Engineer: The target is bacterial large ribosomal subunit protein bL21: MYAIIRTGGKQYRVQPGDVVRLERVEGALGTTVTLNEVLLLGGDPVRVGMPRVEGASVVGTVVAQARDRKIRVFKYKKRKHYRRTKGHRQAFTAVRIDRVQV

The starting nanobody is: EVQLVESGGGVVQPGGSLRLSCAASGFTSPIDIMYWYRQAAGIERELIASILRSGRALYVDSVKGRFTISRDNSENTMYLQMNSLRAEDTGLYYCAASNESDSEVFRLYWGQGTLVTVSS

Co-folded model of the target and the binder:
Amino acid sequence: MYAIIRTGGKQYRVQPGDVVRLERVEGALGTTVTLNEVLLLGGDPVRVGMPRVEGASVVGTVVAQARDRKIRVFKYKKRKHYRRTKGHRQAFTAVRIDRVQV
Amino acid sequence: EVQLVESGGGVVQPGGSLRLSCAASGFTSPIDIMYWYRQAAGIERELIASILRSGRALYVDSVKGRFTISRDNSENTMYLQMNSLRAEDTGLYYCAASNESDSEVFRLYWGQGTLVTVSS
């Protein structure tokens, strides 16, 4: 069963076993994360939220707290050697989806 | 084809040390996060440590100060140095990894496991 969830102003299509990168969430490795804003549950039939599916949640576990994602920044200077891409770290929390609860 | 192969498991006495390795191959993009899980008999597989491409590592409380995770990005290899081993550390140790992606949701790849037995 998959779910569409909303958190941090973004939507994610998730199922058990997936890893999702969320905007920074507090927690040590192994912390349980419960995501309550479920917009849709996949299945037969599909359950659609109005605006959320009542009683549904997605439970996951923190597996990383990271700044490894690089954002490419183009530096343009009068000299050509400054055209090189510069990495910029962006904070995220990686969460493994453990289950979809209804 | 993605493969993760663990090695270094064995039999060791309490208080002893082991170093596990995980060699990754077949990834078409850089490996983002690598993980160690362990599974004792009759228990679900549990995450014990993760390491980012930067080398930043996180650990669960039960292994902090005893285990050290590291990785060599040029070799796509991860290590777990296990010190001060206890009987409770006995189990199958699995390597897992996820590759870098522009997607916010991605799949874990799993190794087959290497057995660690701590007994006197």

Analyst: All structures and binding outcomes here are predictions, with no measurements behind them.

Engineer: Numbering sequentially along each chain, what does R to M at binder position 107 do?

Analyst: Predicted binding is greatly improved, and this becomes the template. In CDR3, R107 has no steady partner, while M107 grazes target G17 and D18. Such light contact hardly explains the gain; shedding the positive charge may help.

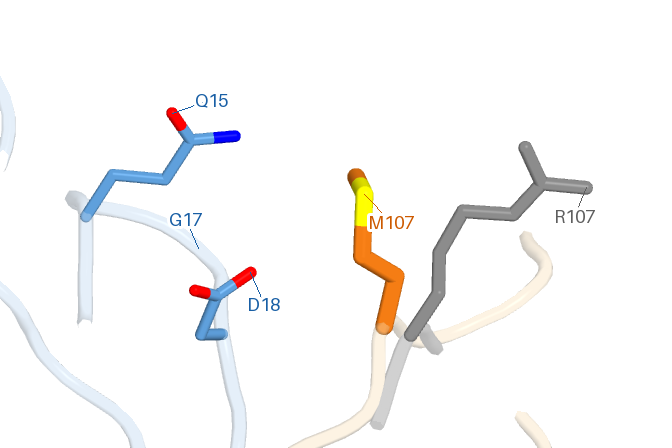
R to M at 107 near target G17 and D18, with old side chains gray, new ones orange and target residues blue. Here and below, any dashes link polar atoms that lie close in one sampled model; the text follows the consensus of the predictions, so the two can differ.

Engineer: And S to W at position 101, also in CDR3?

Analyst: Computed binding goes down sharply. W101 keeps the backbone hydrogen bond to target R21 and reaches target A66 and F92. However, binder D32 loses its salt bridge to R21, and binder W110 leaves target R96. Accommodating the bulky ring may cost more than it adds.

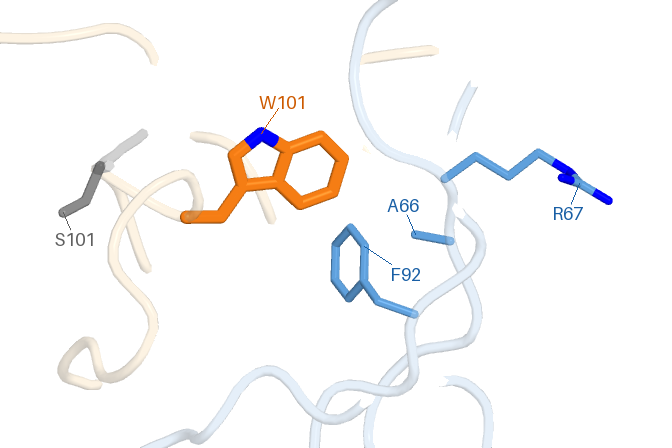
S to W at 101 near target A66 and F92, with the old binder laid onto the new pose.

Engineer: The next step combines Y to A at position 35, S to T at 50, V to P at 105 and L to Y at 108.

Analyst: It ranks far lower, with no reliable placement on the target. In the template, Y35 and S50 meet target V63, V105 rests against target Y12, V14, D18 and V20, and L108 touches target V19. Proline might distort CDR3, but its effect is not isolated.

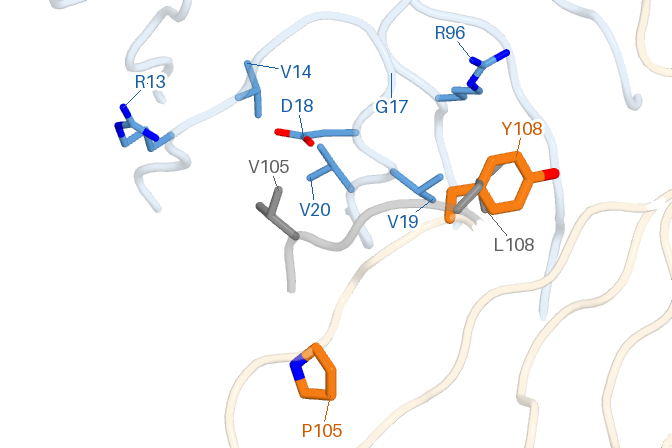
V to P at 105 and L to Y at 108, overlaid on the template pose near target D18, V19 and V20.

Engineer: What about L to N at position 108 alone?

Analyst: Predicted binding is essentially unchanged, and the template keeps leucine. Both side chains lie against target V19, while contacts elsewhere are traded. This position apparently tolerates a polar residue of similar size.

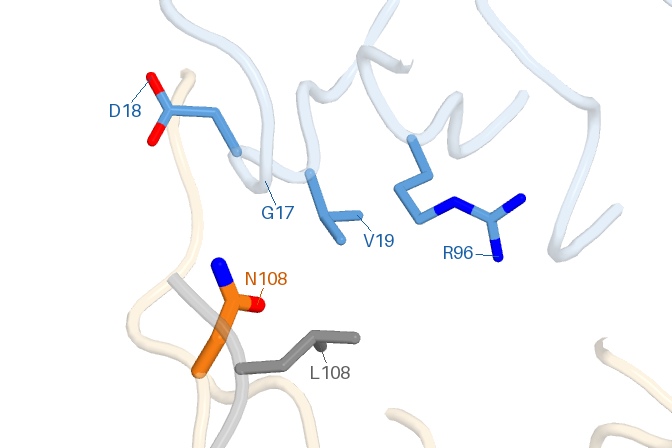
L to N at 108 near target V19 and R96.

Engineer: Take L to N at position 58, E to D at 104, F to Y at 106 and L to M at 108.

Analyst: The calculation strongly disfavors that set. Binder residue 58, in CDR2, loses target A64 and Q65, residue 106 loses target R21, and residue 108 shifts from target V19 to R96. Binder D104 pairs with target K10 instead of R89. Lost packing is a plausible cause.

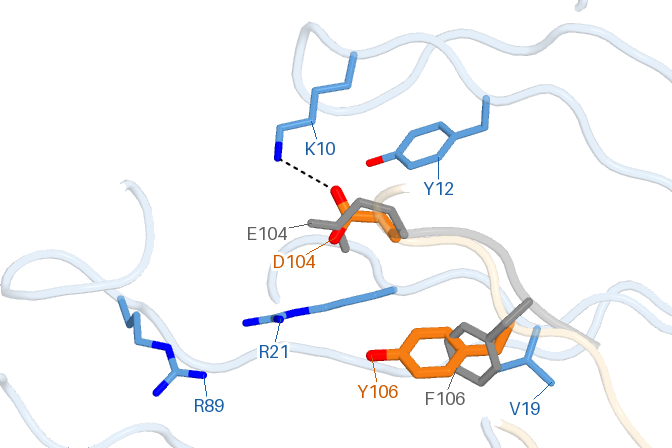
E to D at 104 and F to Y at 106 near target K10, V19 and R21.

Engineer: How about D to L at position 32, S to Y at 50, Y to F at 59 and S to M at 101?

Analyst: That ranks far lower and yields no dependable complex. It removes the charge that binder D32, in CDR1, offers target R21 and puts a large ring where binder S50 bonds to target V63. Either could hurt.

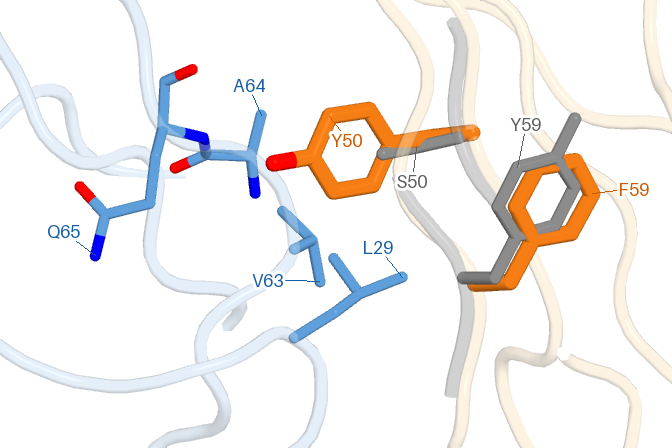
S to Y at 50 and Y to F at 59, overlaid on the template pose near target L29 and V63.

Engineer: And S to H at position 98 with E to D at 104?

Analyst: Computed binding goes up, and both join the template. H98 reaches target V19, where serine has no steady contact. D104 keeps target Y12 and the backbone pairing with target R21, while its salt bridge moves from target R89 to R21. The shorter acid may suit that arginine, though either substitution could supply the gain.

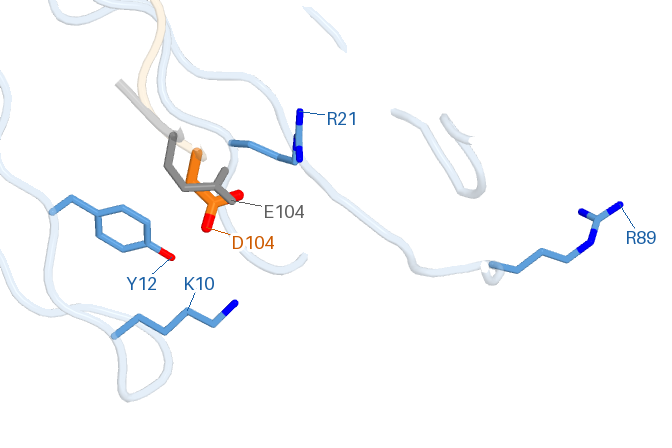
E to D at 104 near target Y12, R21 and R89.

Engineer: What follows from D to T at position 32 and L to K at 52?

Analyst: Predicted binding is greatly reduced, and the binding position is uncertain. In this template, D32 only brushes target R21, while L52 covers target A66. A charged lysine may suit that nonpolar spot poorly, but the lost acid could matter too.

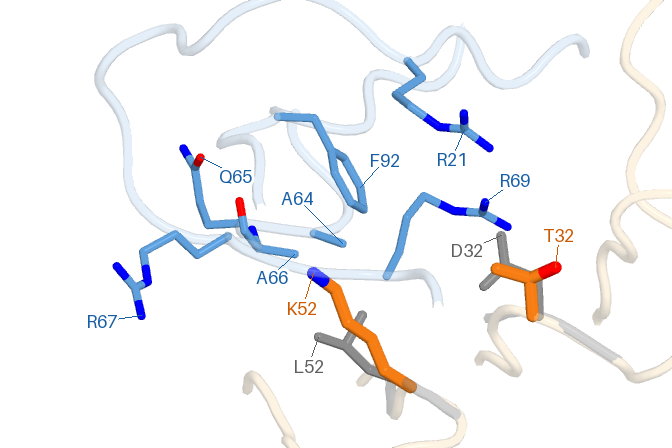
L to K at 52 and D to T at 32, overlaid on the template pose near target R21 and A66.

Engineer: Consider E to R at position 100 and L to V at 108.

Analyst: The pair is strongly disfavored by the calculation. Binder E100 forms a salt bridge with target R69; arginine removes it and may add repulsion. V108 still meets target V19, but binder W110 loses target R96.

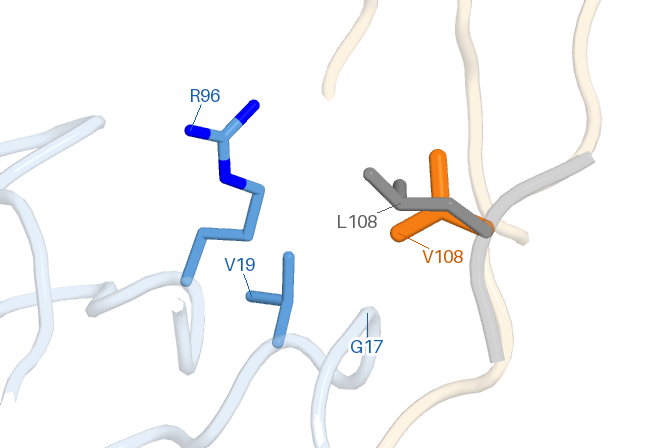
L to V at 108 near target V19 and R96.

Engineer: This step has I to P at position 33, S to N at 101, F to D at 106 and L to R at 108.

Analyst: Computed binding drops steeply, leaving no trustworthy arrangement. Binder F106 and L108 both cover target V19 in the template, so charges there probably fit badly, although the other substitutions may contribute.

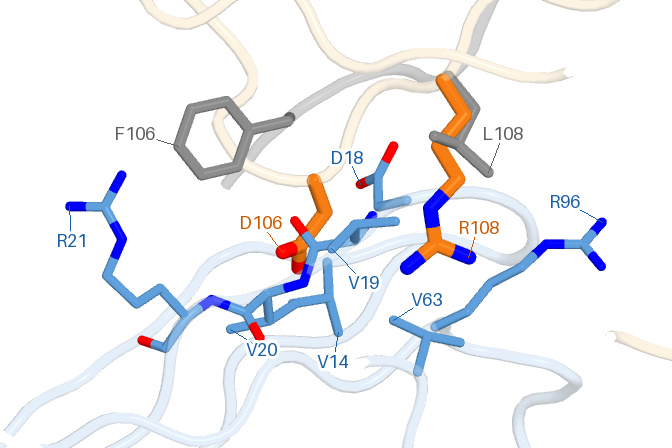
L to R at 108 and F to D at 106, overlaid on the template pose near target V19 and R21.

Engineer: What does S to L at position 50 do by itself?

Analyst: It ranks far lower, with no convincing placement. This CDR2 serine hydrogen-bonds to the backbone of target V63. Leucine lacks the hydroxyl and takes more room, suggesting a need for a small polar side chain.

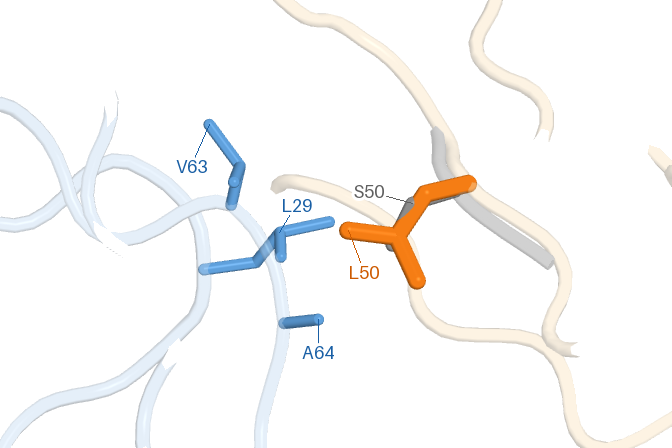
S to L at 50, overlaid on the template pose near target L29, V63 and A64.

Engineer: Next are S to T at position 50, N to P at 99, D to E at 102 and F to M at 106.

Analyst: Predicted binding is improved, and all four enter the template. T50 keeps the bond to target V63 and adds packing against target L29, as its hydroxyl and extra methyl would allow. M106 preserves contact with target V19 and R21, binder E102 skims R21, and binder P99 has no steady partner. Their contributions cannot be separated.

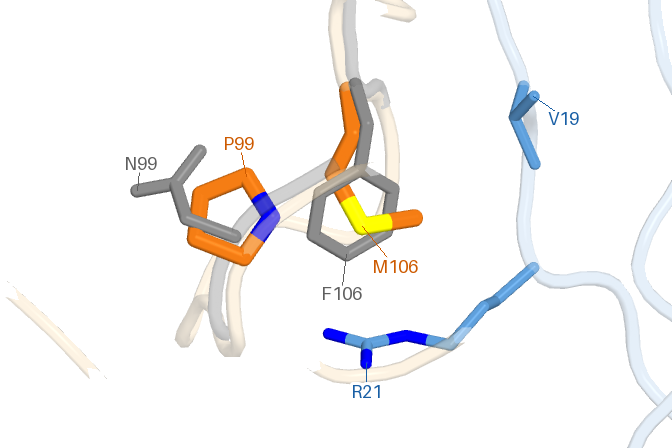
F to M at 106 and N to P at 99, with target V19 and R21.

Engineer: And Y to F at position 35 with Y to W at 59?

Analyst: Computed binding goes down a long way. Both positions keep their target neighbors, V63 and L29 respectively, so local contacts do not explain it. Elsewhere, binder L52 and M106 lose their packing against target A66 and V19.

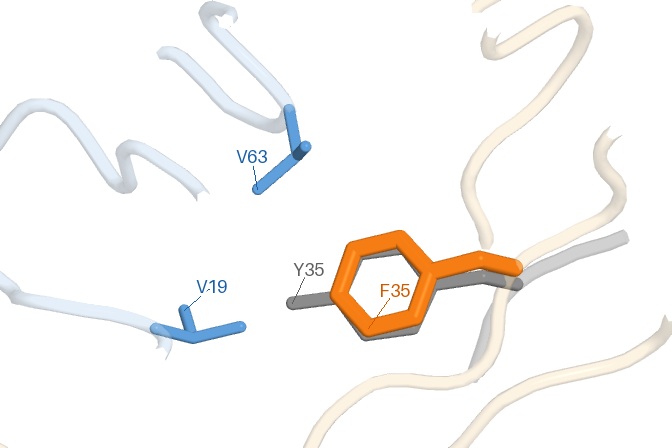
Y to F at 35 near target V19 and V63.

Engineer: How does V to A at position 105 fare?

Analyst: Predicted binding is reduced. Valine nestles among target Y12, D18 and V20, whereas alanine makes only glancing contacts. Binder D104 and M106 also lose some packing, so valine's bulk probably helps seat this stretch of CDR3.

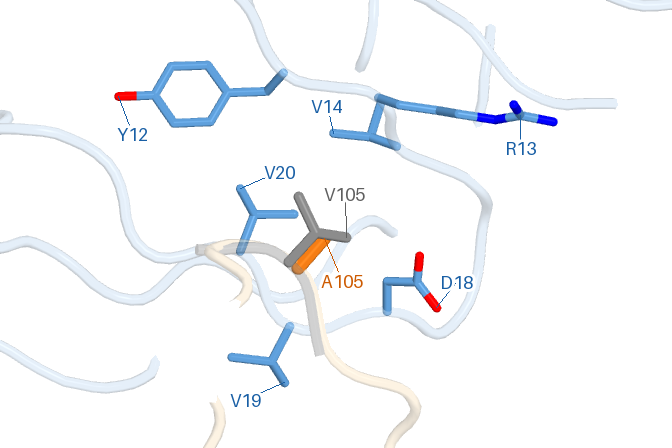
V to A at 105 near target Y12, D18 and V20.

Engineer: Take T to A at position 50, L to V at 58, S to N at 101 and D to I at 104.

Analyst: The calculation heavily disfavors them and gives no reliable complex. The binder gives up both the hydroxyl that bonds to target V63 and the acid that pairs with target R21, either a plausible cause.

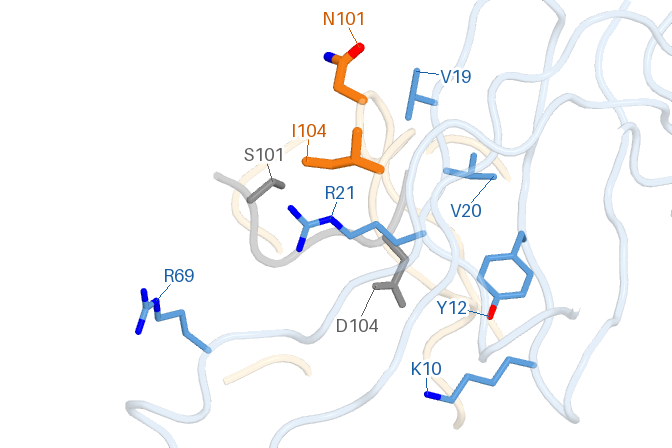
D to I at 104 and S to N at 101 near target Y12 and R21.

Engineer: What about L to R at position 52 and S to W at 103?

Analyst: They rank far lower. R52 still meets target A66, but W103 loses serine's backbone hydrogen bond to target R21. Binder R56 also loses its bond to target Q65, suggesting disruption along both CDR2 and CDR3.

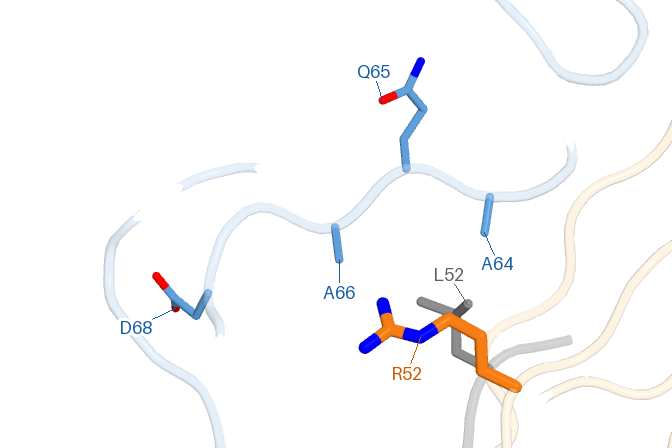
L to R at 52 near target Q65 and A66.

Engineer: Now T to S at position 50, L to F at 52, S to G at 54 and D to V at 104.

Analyst: Predicted binding is much reduced. F52 adds target A64, but S50 loses target L29; position 54 has no steady contact either way. V104 keeps the backbone pairing with target R21 without the salt bridge or packing, which may account for part of the drop.

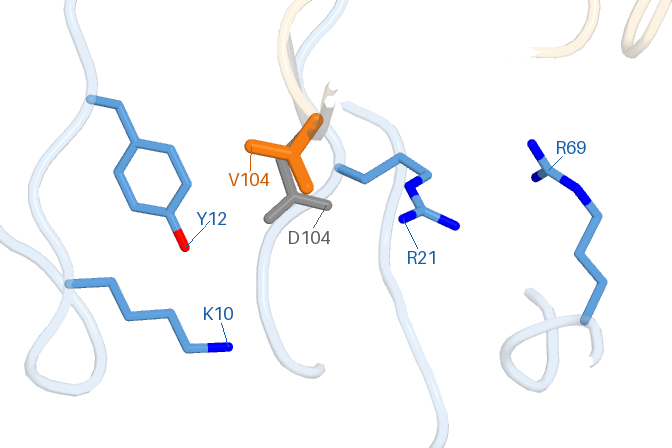
D to V at 104 near target Y12 and R21.

Engineer: What happens with Y to V at position 35 and L to W at 108?

Analyst: The variant ranks far lower, and its placement is unresolved. In the template, Y35 in CDR1 rests against target V63, and L108 against target V19. Valine may be too short for the first contact and tryptophan too bulky for the second, but neither is tested alone.

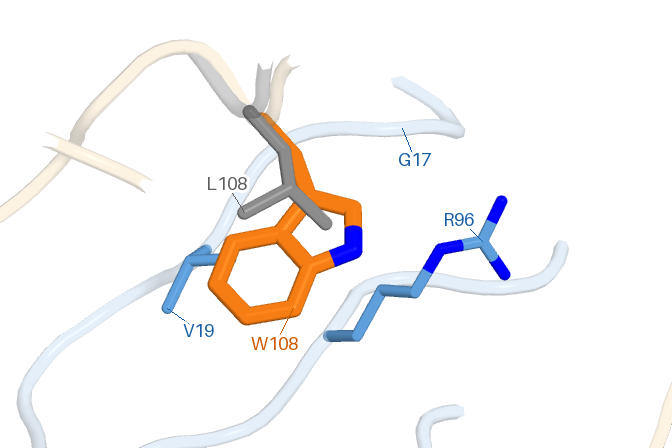
L to W at 108 near target G17, V19 and R96.

Engineer: And L to N at position 58, M to F at 106, M to K at 107 and L to M at 108?

Analyst: Computed binding falls sharply. N58 trades packing against target A64 for a hydrogen bond to the target Q65 backbone, while F106 and M108 retain target V19. K107 has no steady partner and restores a positive charge, echoing the starting arginine, though it cannot be blamed alone.

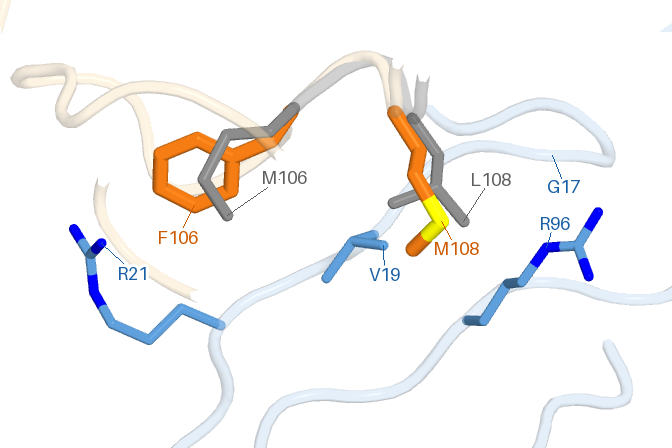
M to F at 106 and L to M at 108 near target V19, R21 and R96.

Engineer: Which design ranks highest overall?

Analyst: The current template, with predicted binding far above the start. It carries S to T at position 50, S to H at 98, N to P at 99, D to E at 102, E to D at 104, F to M at 106 and R to M at 107. Its sequence is: EVQLVESGGGVVQPGGSLRLSCAASGFTSPIDIMYWYRQAAGIERELIATILRSGRALYVDSVKGRFTISRDNSENTMYLQMNSLRAEDTGLYYCAAHPESESDVMMLYWGQGTLVTVSS

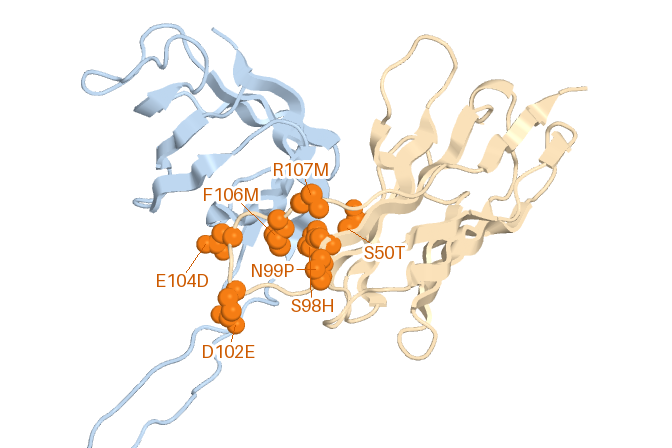
The whole final complex, with the target pale blue, the binder pale orange and side chains that differ from the start as orange spheres.

Engineer: What does this target want from a binder?

Analyst: The predictions favor a CDR3 that pairs its backbone with the target strand from V19 to R21. Along it, they prefer aspartate at binder position 104 facing target R21, valine rather than alanine at 105, a sizable nonpolar side chain at 106, and neutral methionine over arginine at 107. Position 108 accepts leucine or asparagine.

Around target L29 and V63 to A66, they favor a small hydroxyl-bearing residue at binder position 50, with tyrosine retained at 35 and leucines at 52 and 58.

Single substitutions argue against leucine at 50 and tryptophan at 101. With less certainty, because the changes come in groups, the predictions also disfavor removing the acids at 32, 100 and 104, or adding charges at 52, 106 and 108.